Student: An arginine on one of the target's helices offers the only charged side chain at this site. How does the nanobody meet it and the surface around it?

The target is monothiol glutaredoxin-S5 from Pentapetalae: MENLQKMISEKSVVIFSKNSCCMSHTIKTLFLDFGVNPTIYELDEINIGREIEQALAQLGCSPTVPVVFIGGQLVGGANQVMSLHLNRSLVPMLKRAGALWL

The starting nanobody is: QVQLVESGGGSVQAGGSLRLSCAASGSISSFSAIGWFRQAPGKEREGVAALVVLSERTYYANSVKGRFTVSLDNAKNTVYLQMNSLKPEDTALYYCAATSEVAPDPLDPEEYDYWGQGTQVTVSA

The two are predicted to dock like this:
């Protein structure tokens, strides 16, 4: 939990993903189209990956990636990010998190 | 049934300090964000400071940056607002608010579901 809290507080956009998961590509592409370069942790490639998965499960996240944090807030997976986008809340949230400037 | 209770308000001269407390009846760890809001007479309620519970990342209105600090004490189940270098324009009724959902704008009162009754802060010249 401490490692998760540190990772999500230090960067404006954090995505936990696995190289084995193709759904992560869509979300990465969306952020890149906005001009946001997210910090991506591939849980199947990092030493603490299983520790982070356990912490995410304690937050009620399924074991399914991707899991997205913006401004230190748990947004959720691809559906939740897309809901914010369609609701016109995603770009303002990115700006408040310091990921975008006008 | 969530209840938020503010305390620590009062009267102080300009340049002074106050610390507001917000005690929750339920566990603060169940909220996504907790914010401090204020309303002066004849004005709209405005966001002052907010804290994302999980990351403890903080957000501040420009008018209070460098003067106010929001913090969380999980052991006491309490959120604080430390207000330093107070000015007469900080005079307002201060509210604690919480939400269990993501708050895209942590300083927007419309993001918050649970509200306290407020504590008065009065800053005299």
């Amino acid at each position: 939990m401490e490692n998760l809290q540190k990772m999500i507080s230090e960067k404006s956009v954090v995505i936990f993903s696995k190289n084995s998961c193709c759904m992560s590509h869509t979300i990465k592409t969306l952020f890149l189209d906005f001009g946001v370069n997210p910090t991506i942790y591939e849980l199947d490639e990092i030493n603490i990956g299983r520790e982070i998965e356990q912490a995410l499960a304690q937050l009620g996240c399924s074991p399914t990636v991707p899991v997205v944090f913006i401004g230190g807030q748990l947004v959720g997976g691809a559906n939740q990010v897309m809901s914010l986008h369609l609701n016109r809340s995603l770009v303002p949230m990115l700006k408040r998190a310091g990921a975008l400037w006008l | 049934q969530v209840q938020l209770v503010e305390s620590g308000g009062g009267s102080v001269q300009a340049g002074g300090s106050l610390r507001l407390s917000c005690a929750a009846s339920g566990s603060i760890s169940s909220f996504s964000a907790i914010g401090w809001f204020r309303q002066a007479p004849g004005k709209e309620r405005e966001g002052v400071a907010a804290l994302v519970v999980l990351s403890e990342r903080t957000y501040y209105a420009n008018s209070v940056k460098g003067r106010f600090t929001v913090s969380l004490d999980n052991a006491k189940n309490t959120v604080y607002l430390q207000m330093n270098s107070l000015k007469p324009e900080d005079t307002a009724l201060y509210y604690c608010a919480a939400t269990s959902e993501v708050a895209p704008d942590p300083l927007d009162p419309e993001e918050y579901d649970y509200w306290g009754q407020g504590t008065q802060v009065t800053v005299s010249a």

Tutor: All the structures and binding outcomes here are computed predictions, not measurements. Numbering runs sequentially along each chain, without an antibody scheme.

The arginine is Arg96, and it forms a salt bridge with Asp105 in the binder's CDR3 loop. In that loop, Val102 and Pro104 rest on target Met93, and the Ala103 backbone hydrogen-bonds to target Gln73. CDR2 contributes Leu54 against target Ile8 and Leu59, with Val52, Ser55, Arg57 and Tyr59 along target Gly71 to Gln73. This design is our first reference, the best so far, from which each mutant is made.

Student: What does S32K/V102Y do to the binder?

Tutor: Ser32, in CDR1, only grazes target Gln73, while Val102 lies against Gln73 and Met93. The mutant is far inferior by the score, and no reliable pose emerges. Tyrosine may be too bulky, or lysine poorly tolerated, but the pair leaves that open.

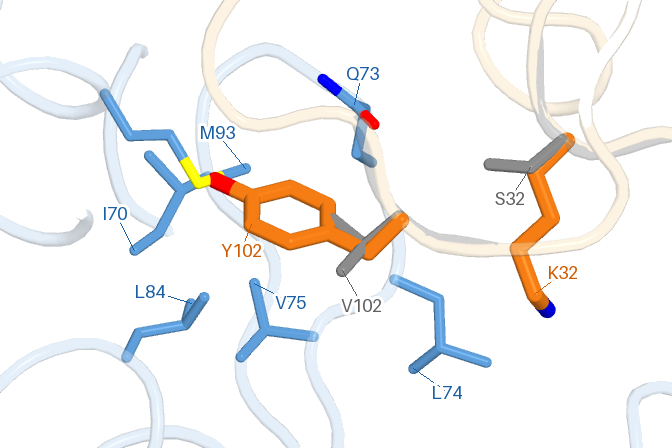
S32K/V102Y overlaid on the reference pose, with old side chains gray, new ones orange and target residues, including Gln73 and Met93, blue. These views use one predicted model apiece and draw its polar contacts as dashes; the text counts only contacts that most of the models share.

Student: What about D105E, which keeps the charge?

Tutor: Asp105 both touches and ion-pairs with target Arg96. Predicted affinity falls sharply with glutamate, and the binder cannot be placed with confidence. Since the charge is unchanged, side-chain length probably matters.

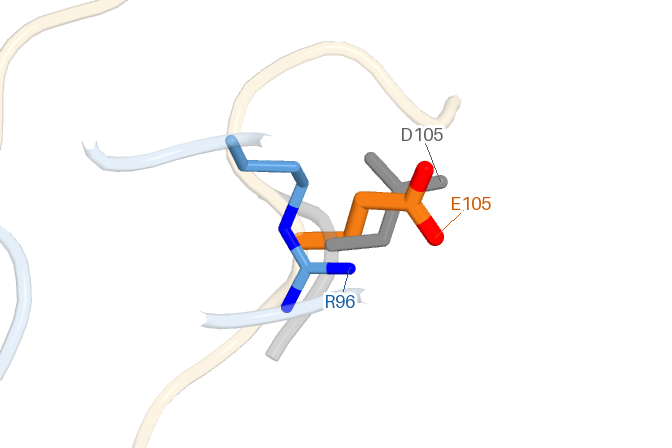
D105E beside target Arg96.

Student: And V52Y/S55E, in CDR2?

Tutor: Val52 rests on target Gln73. Ser55 sits against target Ile8, Ser9 and Gly72, hydrogen-bonding to the glycine's backbone. The calculation strongly disfavors the pair and gives no dependable pose. Crowding by the ring or partial burial of the acid could be responsible.

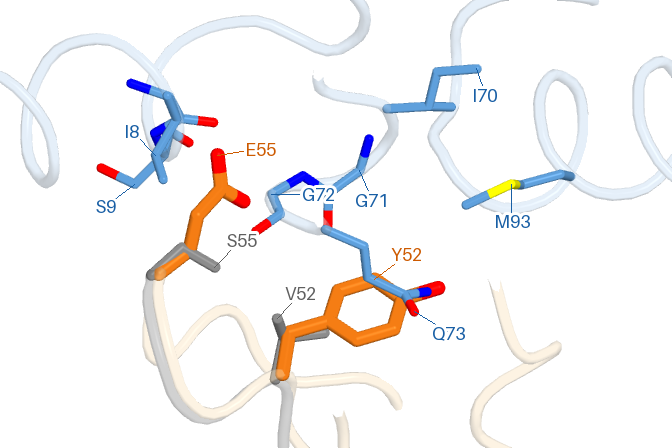
V52Y/S55E on the reference pose, near target Ile8, Ser9, Gly72 and Gln73.

Student: How does V52D fare on its own?

Tutor: It replaces the valine on target Gln73 with an acid of similar size. The modelled interaction gets much weaker, leaving the pose uncertain. A charge here plausibly loses water without gaining a partner.

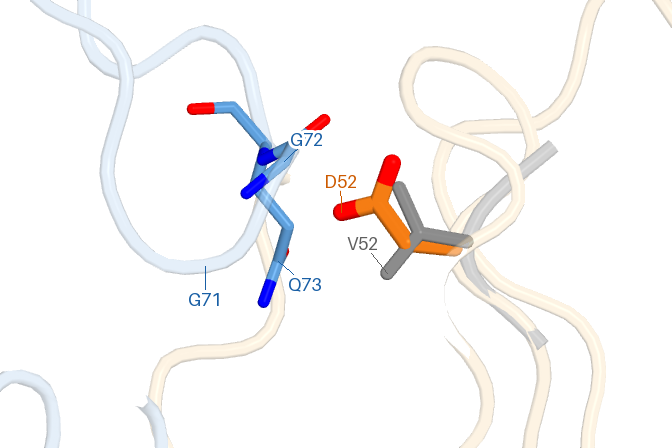
V52D on the reference pose, with target Gly71, Gly72 and Gln73.

Student: What happens with Y59K?

Tutor: Tyr59 hydrogen-bonds to the backbone of target Gly71 and leans on Arg96. Lysine is expected to hurt badly. There is no trustworthy pose to inspect, but losing the ring and placing a positive charge near the arginine may both contribute.

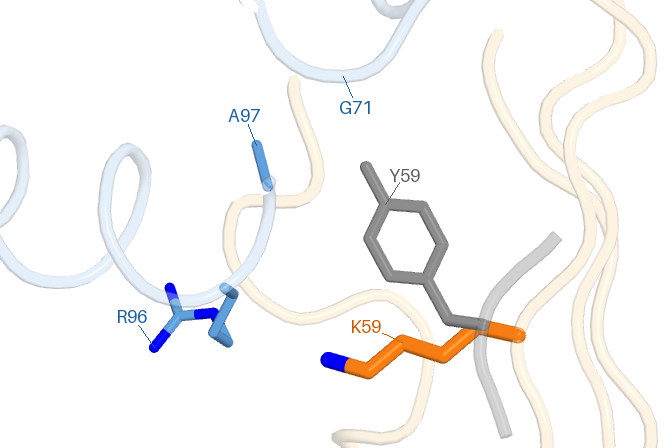
Y59K with target Gly71, Arg96 and Ala97.

Student: And S32R?

Tutor: Ser32 has just that faint contact with target Gln73. Predicted affinity falls steeply, with no settled pose. Perhaps a long, positive side chain cannot be accommodated here, even though serine contributes little.

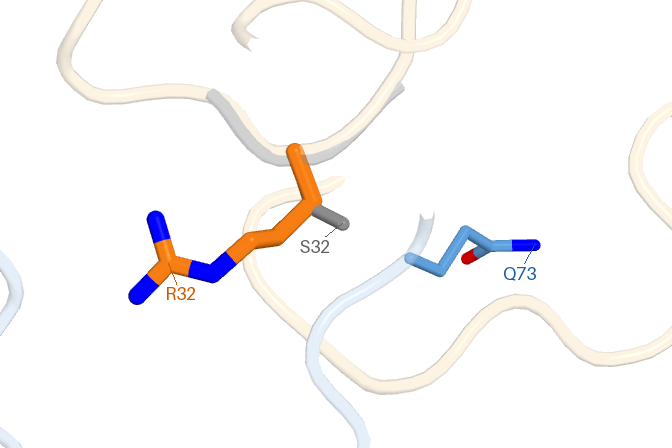
S32R on the reference pose, beside target Gln73.

Student: What of S32Q/I34M, both in CDR1?

Tutor: Ser32 brushes target Gln73, and Ile34 makes no lasting target contact. This mutant is superior by the score and becomes the reference. Gln32 hydrogen-bonds to the backbone of target Leu74, and binder Leu54 gains packing against target Gln5. A neutral amide reaching the strand is a plausible explanation. Met34 has no steady contact either, though an indirect contribution cannot be excluded.

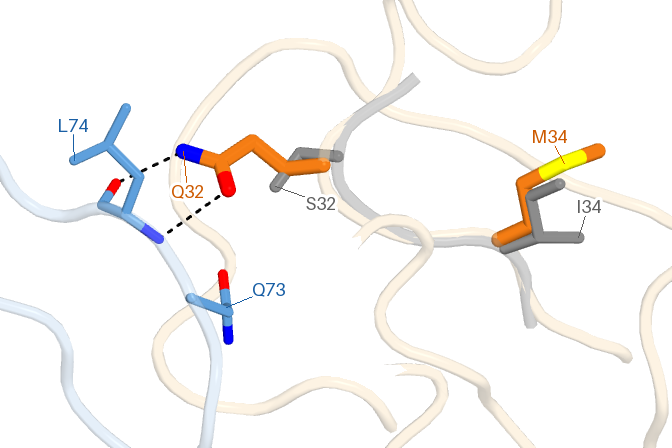
S32Q/I34M with target Gln73 and Leu74.

Student: With those carried forward, what does P104E do?

Tutor: Pro104 nestles against target Ser89 and Met93, and in this reference its backbone hydrogen-bonds to Arg96. Glutamate is heavily disfavored by the calculation, and the pose is unresolved. It may forfeit both proline's nonpolar contact and its restraint on the loop.

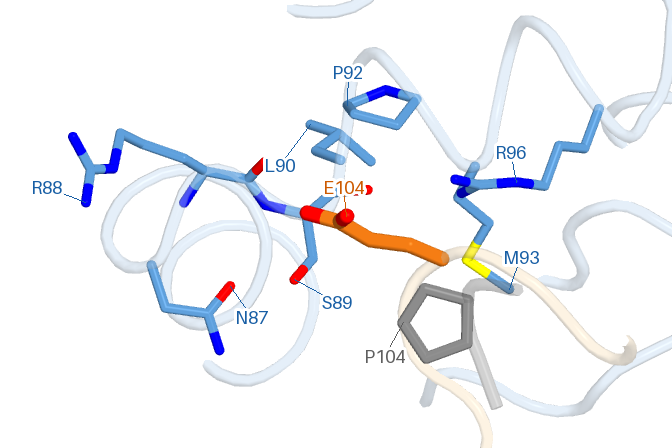
P104E on the reference pose, near target Ser89, Met93 and Arg96.

Student: How about V102D/D105P?

Tutor: Val102 touches target Met93, and Asp105 pairs with Arg96. The mutant is far inferior by the score, with no credible pose. It puts a charge by methionine and removes the arginine's partner, and either could account for the loss.

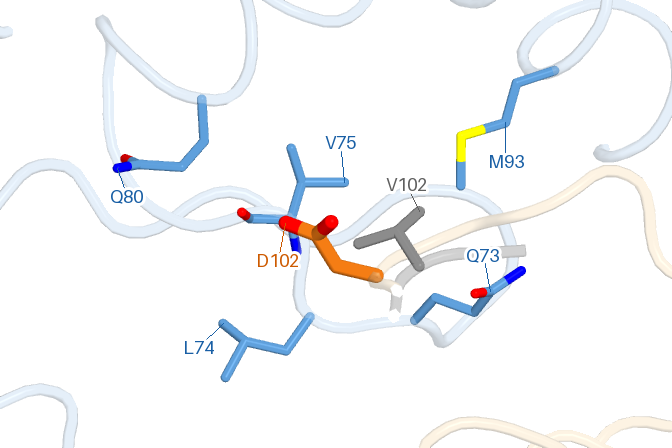
V102D on the reference pose, near target Gln73, Val75 and Met93.

Student: What if the mutation at 104 is P104W?

Tutor: That replaces the proline on target Ser89 and Met93 with a large aromatic. The modelled interaction again gets much weaker, and no clear pose results. Since an acid and an aromatic both lose, proline's compact, rigid shape seems to be what suits this spot.

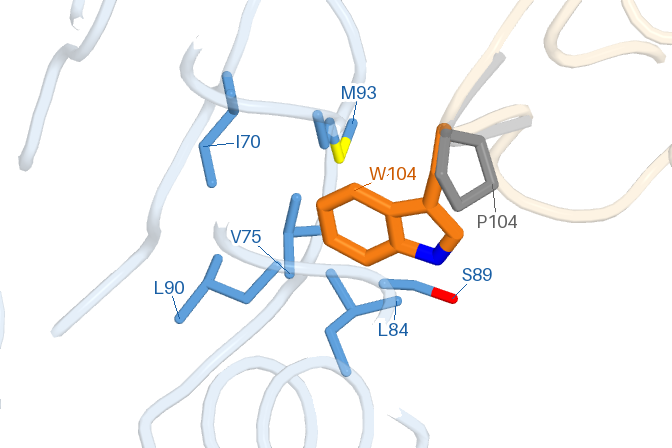
P104W on the reference pose, among target Val75, Leu84, Ser89 and Met93.

Student: And S55T/Y59R?

Tutor: Ser55 and Tyr59 hydrogen-bond to the target backbone at Gly72 and Gly71, respectively, besides their packing. Predicted affinity falls, though less drastically. Thr55 still touches target Ile8, Ser9 and Gly72, but both hydrogen bonds disappear, and Arg59 lies against the like-charged Arg96. Those costs may outweigh new contacts from binder Val52 to target Gly72 and binder Val102 to target Gln73.

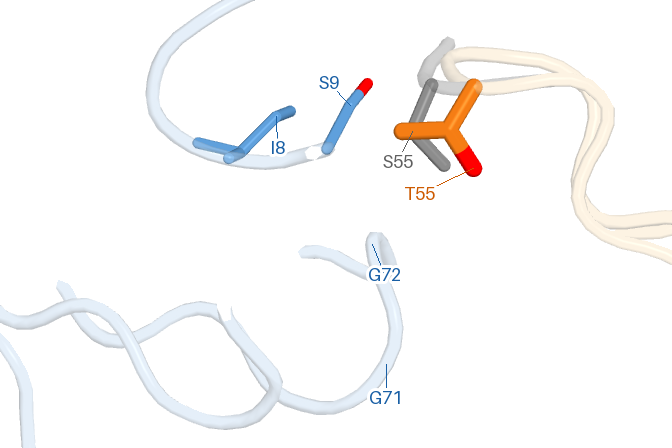
S55T with target Ile8, Ser9, Gly71 and Gly72.

Student: What does D105W give?

Tutor: It exchanges the acid paired with target Arg96 for an aromatic ring. This is expected to hurt greatly, and the binder finds no convincing placement. Tryptophan can stack on arginine, but that apparently does not replace aspartate's salt bridge here.

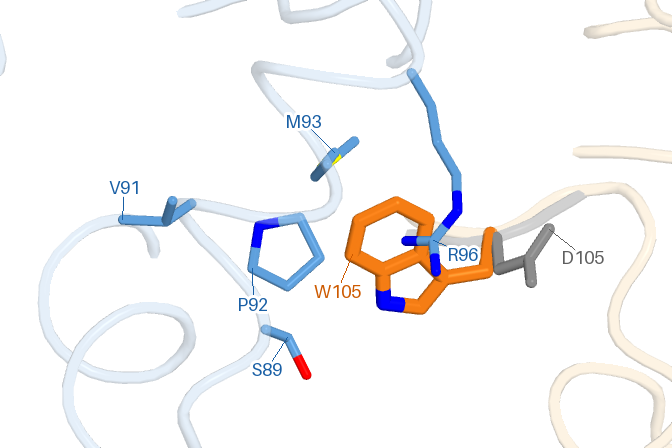
D105W on the reference pose, near target Pro92, Met93 and Arg96.

Student: And S55D/Y59H?

Tutor: The serine lies by target Ile8, Ser9 and Gly72, and the tyrosine spans Gly71 and Arg96. The calculation strongly disfavors this mutant, leaving its pose in doubt. An acid beside Ile8 may be costly, and histidine may fall short of tyrosine's contacts, but their effects cannot be separated.

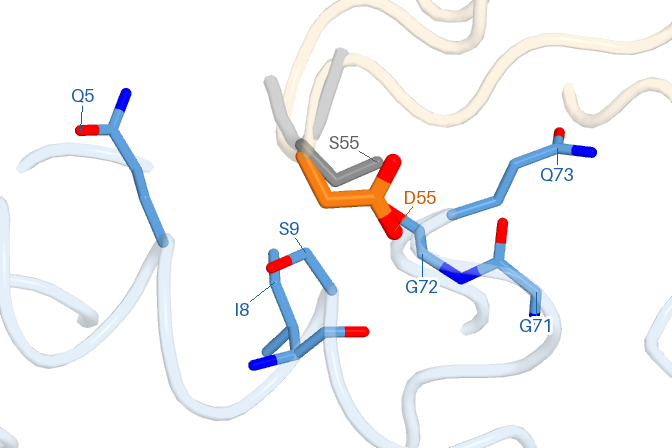
S55D on the reference pose, near target Ile8, Ser9 and Gly72.

Student: What about A33V?

Tutor: Ala33, next to Gln32 in CDR1, has no consistent contact with the target. Predicted affinity rises, so this mutation joins S32Q/I34M in the reference. Val33 reaches target Gln73, and its added methyl groups probably fill a small gap.

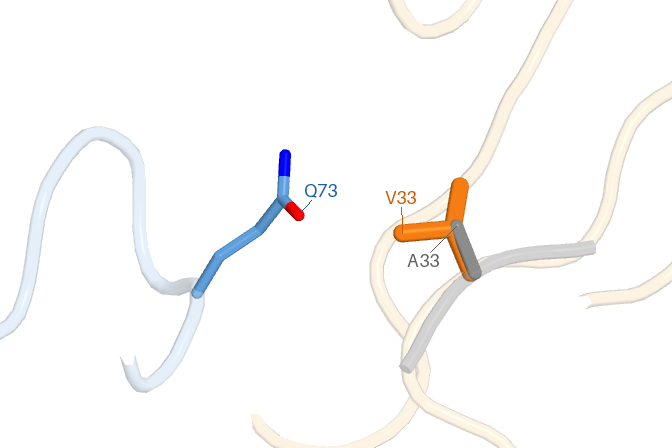
A33V beside target Gln73.

Student: How does D105E behave in this background?

Tutor: Asp105 still holds its salt bridge to target Arg96. Once more the mutant is far inferior by the score, but now there is a pose to read. Glu105 touches Arg96 without a salt bridge, and binder Pro104 loses its backbone hydrogen bond to that arginine, which binder Pro106 now contacts. Binder Leu54 also trades packing on target Gln5 for Phe69. The extra methylene appears to upset the fit around Arg96.

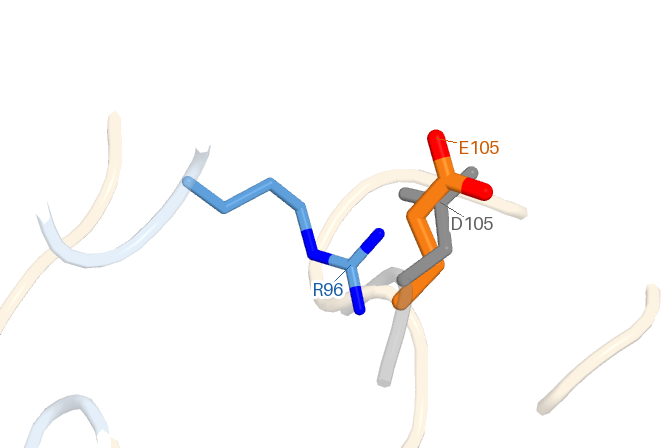
D105E with target Arg96.

Student: And S55I?

Tutor: In the current reference, Ser55 touches target Ile8, Ser9 and Gly72 without its earlier hydrogen bond. The modelled interaction gets stronger, and this mutant becomes the reference. Ile55 keeps those contacts and adds target Gln5. Binder Arg57 gains packing on target Ala97, as does binder Val102 on target Val75, although Tyr59 loses its hydrogen bond to target Gly71. Fuller nonpolar coverage around Ile8 likely explains the gain.

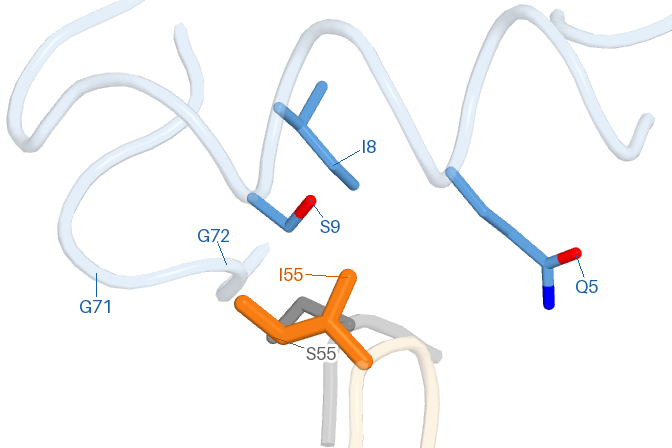
S55I among target Gln5, Ile8, Ser9 and Gly72.

Student: What does V102P change?

Tutor: Val102 now rests against target Val75 and Met93. Predicted affinity is about level, so the reference keeps valine. Pro102 only skims target Gln73, Leu74, Val75 and Met93, and the contacts do not explain why looser packing costs so little.

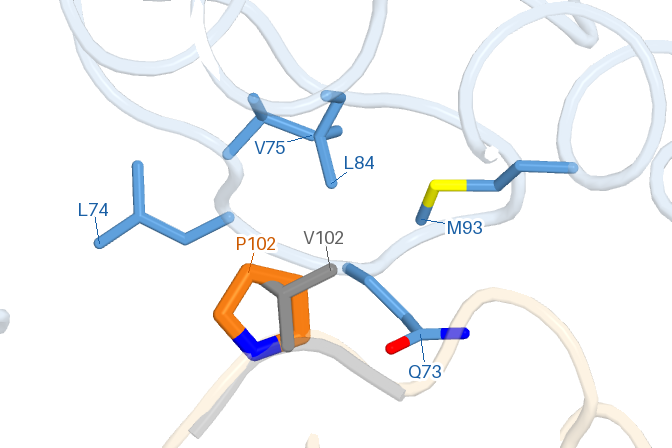
V102P with target Gln73, Leu74, Val75 and Met93.

Student: Which design is best overall?

Tutor: The one carrying S32Q/A33V/I34M/S55I, which is far superior to the start by the score and has a confidently predicted interface. Its sequence is: QVQLVESGGGSVQAGGSLRLSCAASGSISSFQVMGWFRQAPGKEREGVAALVVLIERTYYANSVKGRFTVSLDNAKNTVYLQMNSLKPEDTALYYCAATSEVAPDPLDPEEYDYWGQGTQVTVSA

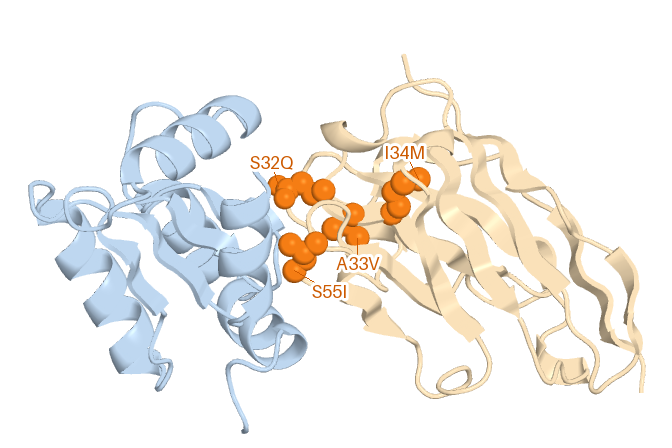
The whole final complex, with the target pale blue, the binder pale orange and the S32Q/A33V/I34M/S55I side chains as orange spheres.

Student: So what does this target want from a binder?

Tutor: Around target Arg96, the predictions favor a precise arrangement: the short acid Asp105 for the salt bridge, compact Pro104 over Ser89 and Met93, and the ring of Tyr59 against the arginine. Nearby, binder position 102 accepts valine or proline, both small and nonpolar.

Along the target strand at Gln73 and Leu74, they favor valines at binder positions 33 and 52, with hydrogen bonds from the Ala103 backbone and neutral Gln32, whose benefit is seen only together with Met34. Around target Ile8, they favor the aliphatic side chains of Leu54 and Ile55, while binder Arg57 holds the backbone of target Ala97.

They disfavor lengthening or removing the acid at binder position 105, glutamate or tryptophan at 104, positive charges at 32 or 59, and an acid at 52. Acids at 55 or 102 and tyrosines at 52 or 102 also look unpromising, though they appear only in double mutants. Overall, the predictions favor preserving the existing salt bridge and extending the interface with modest, uncharged side chains.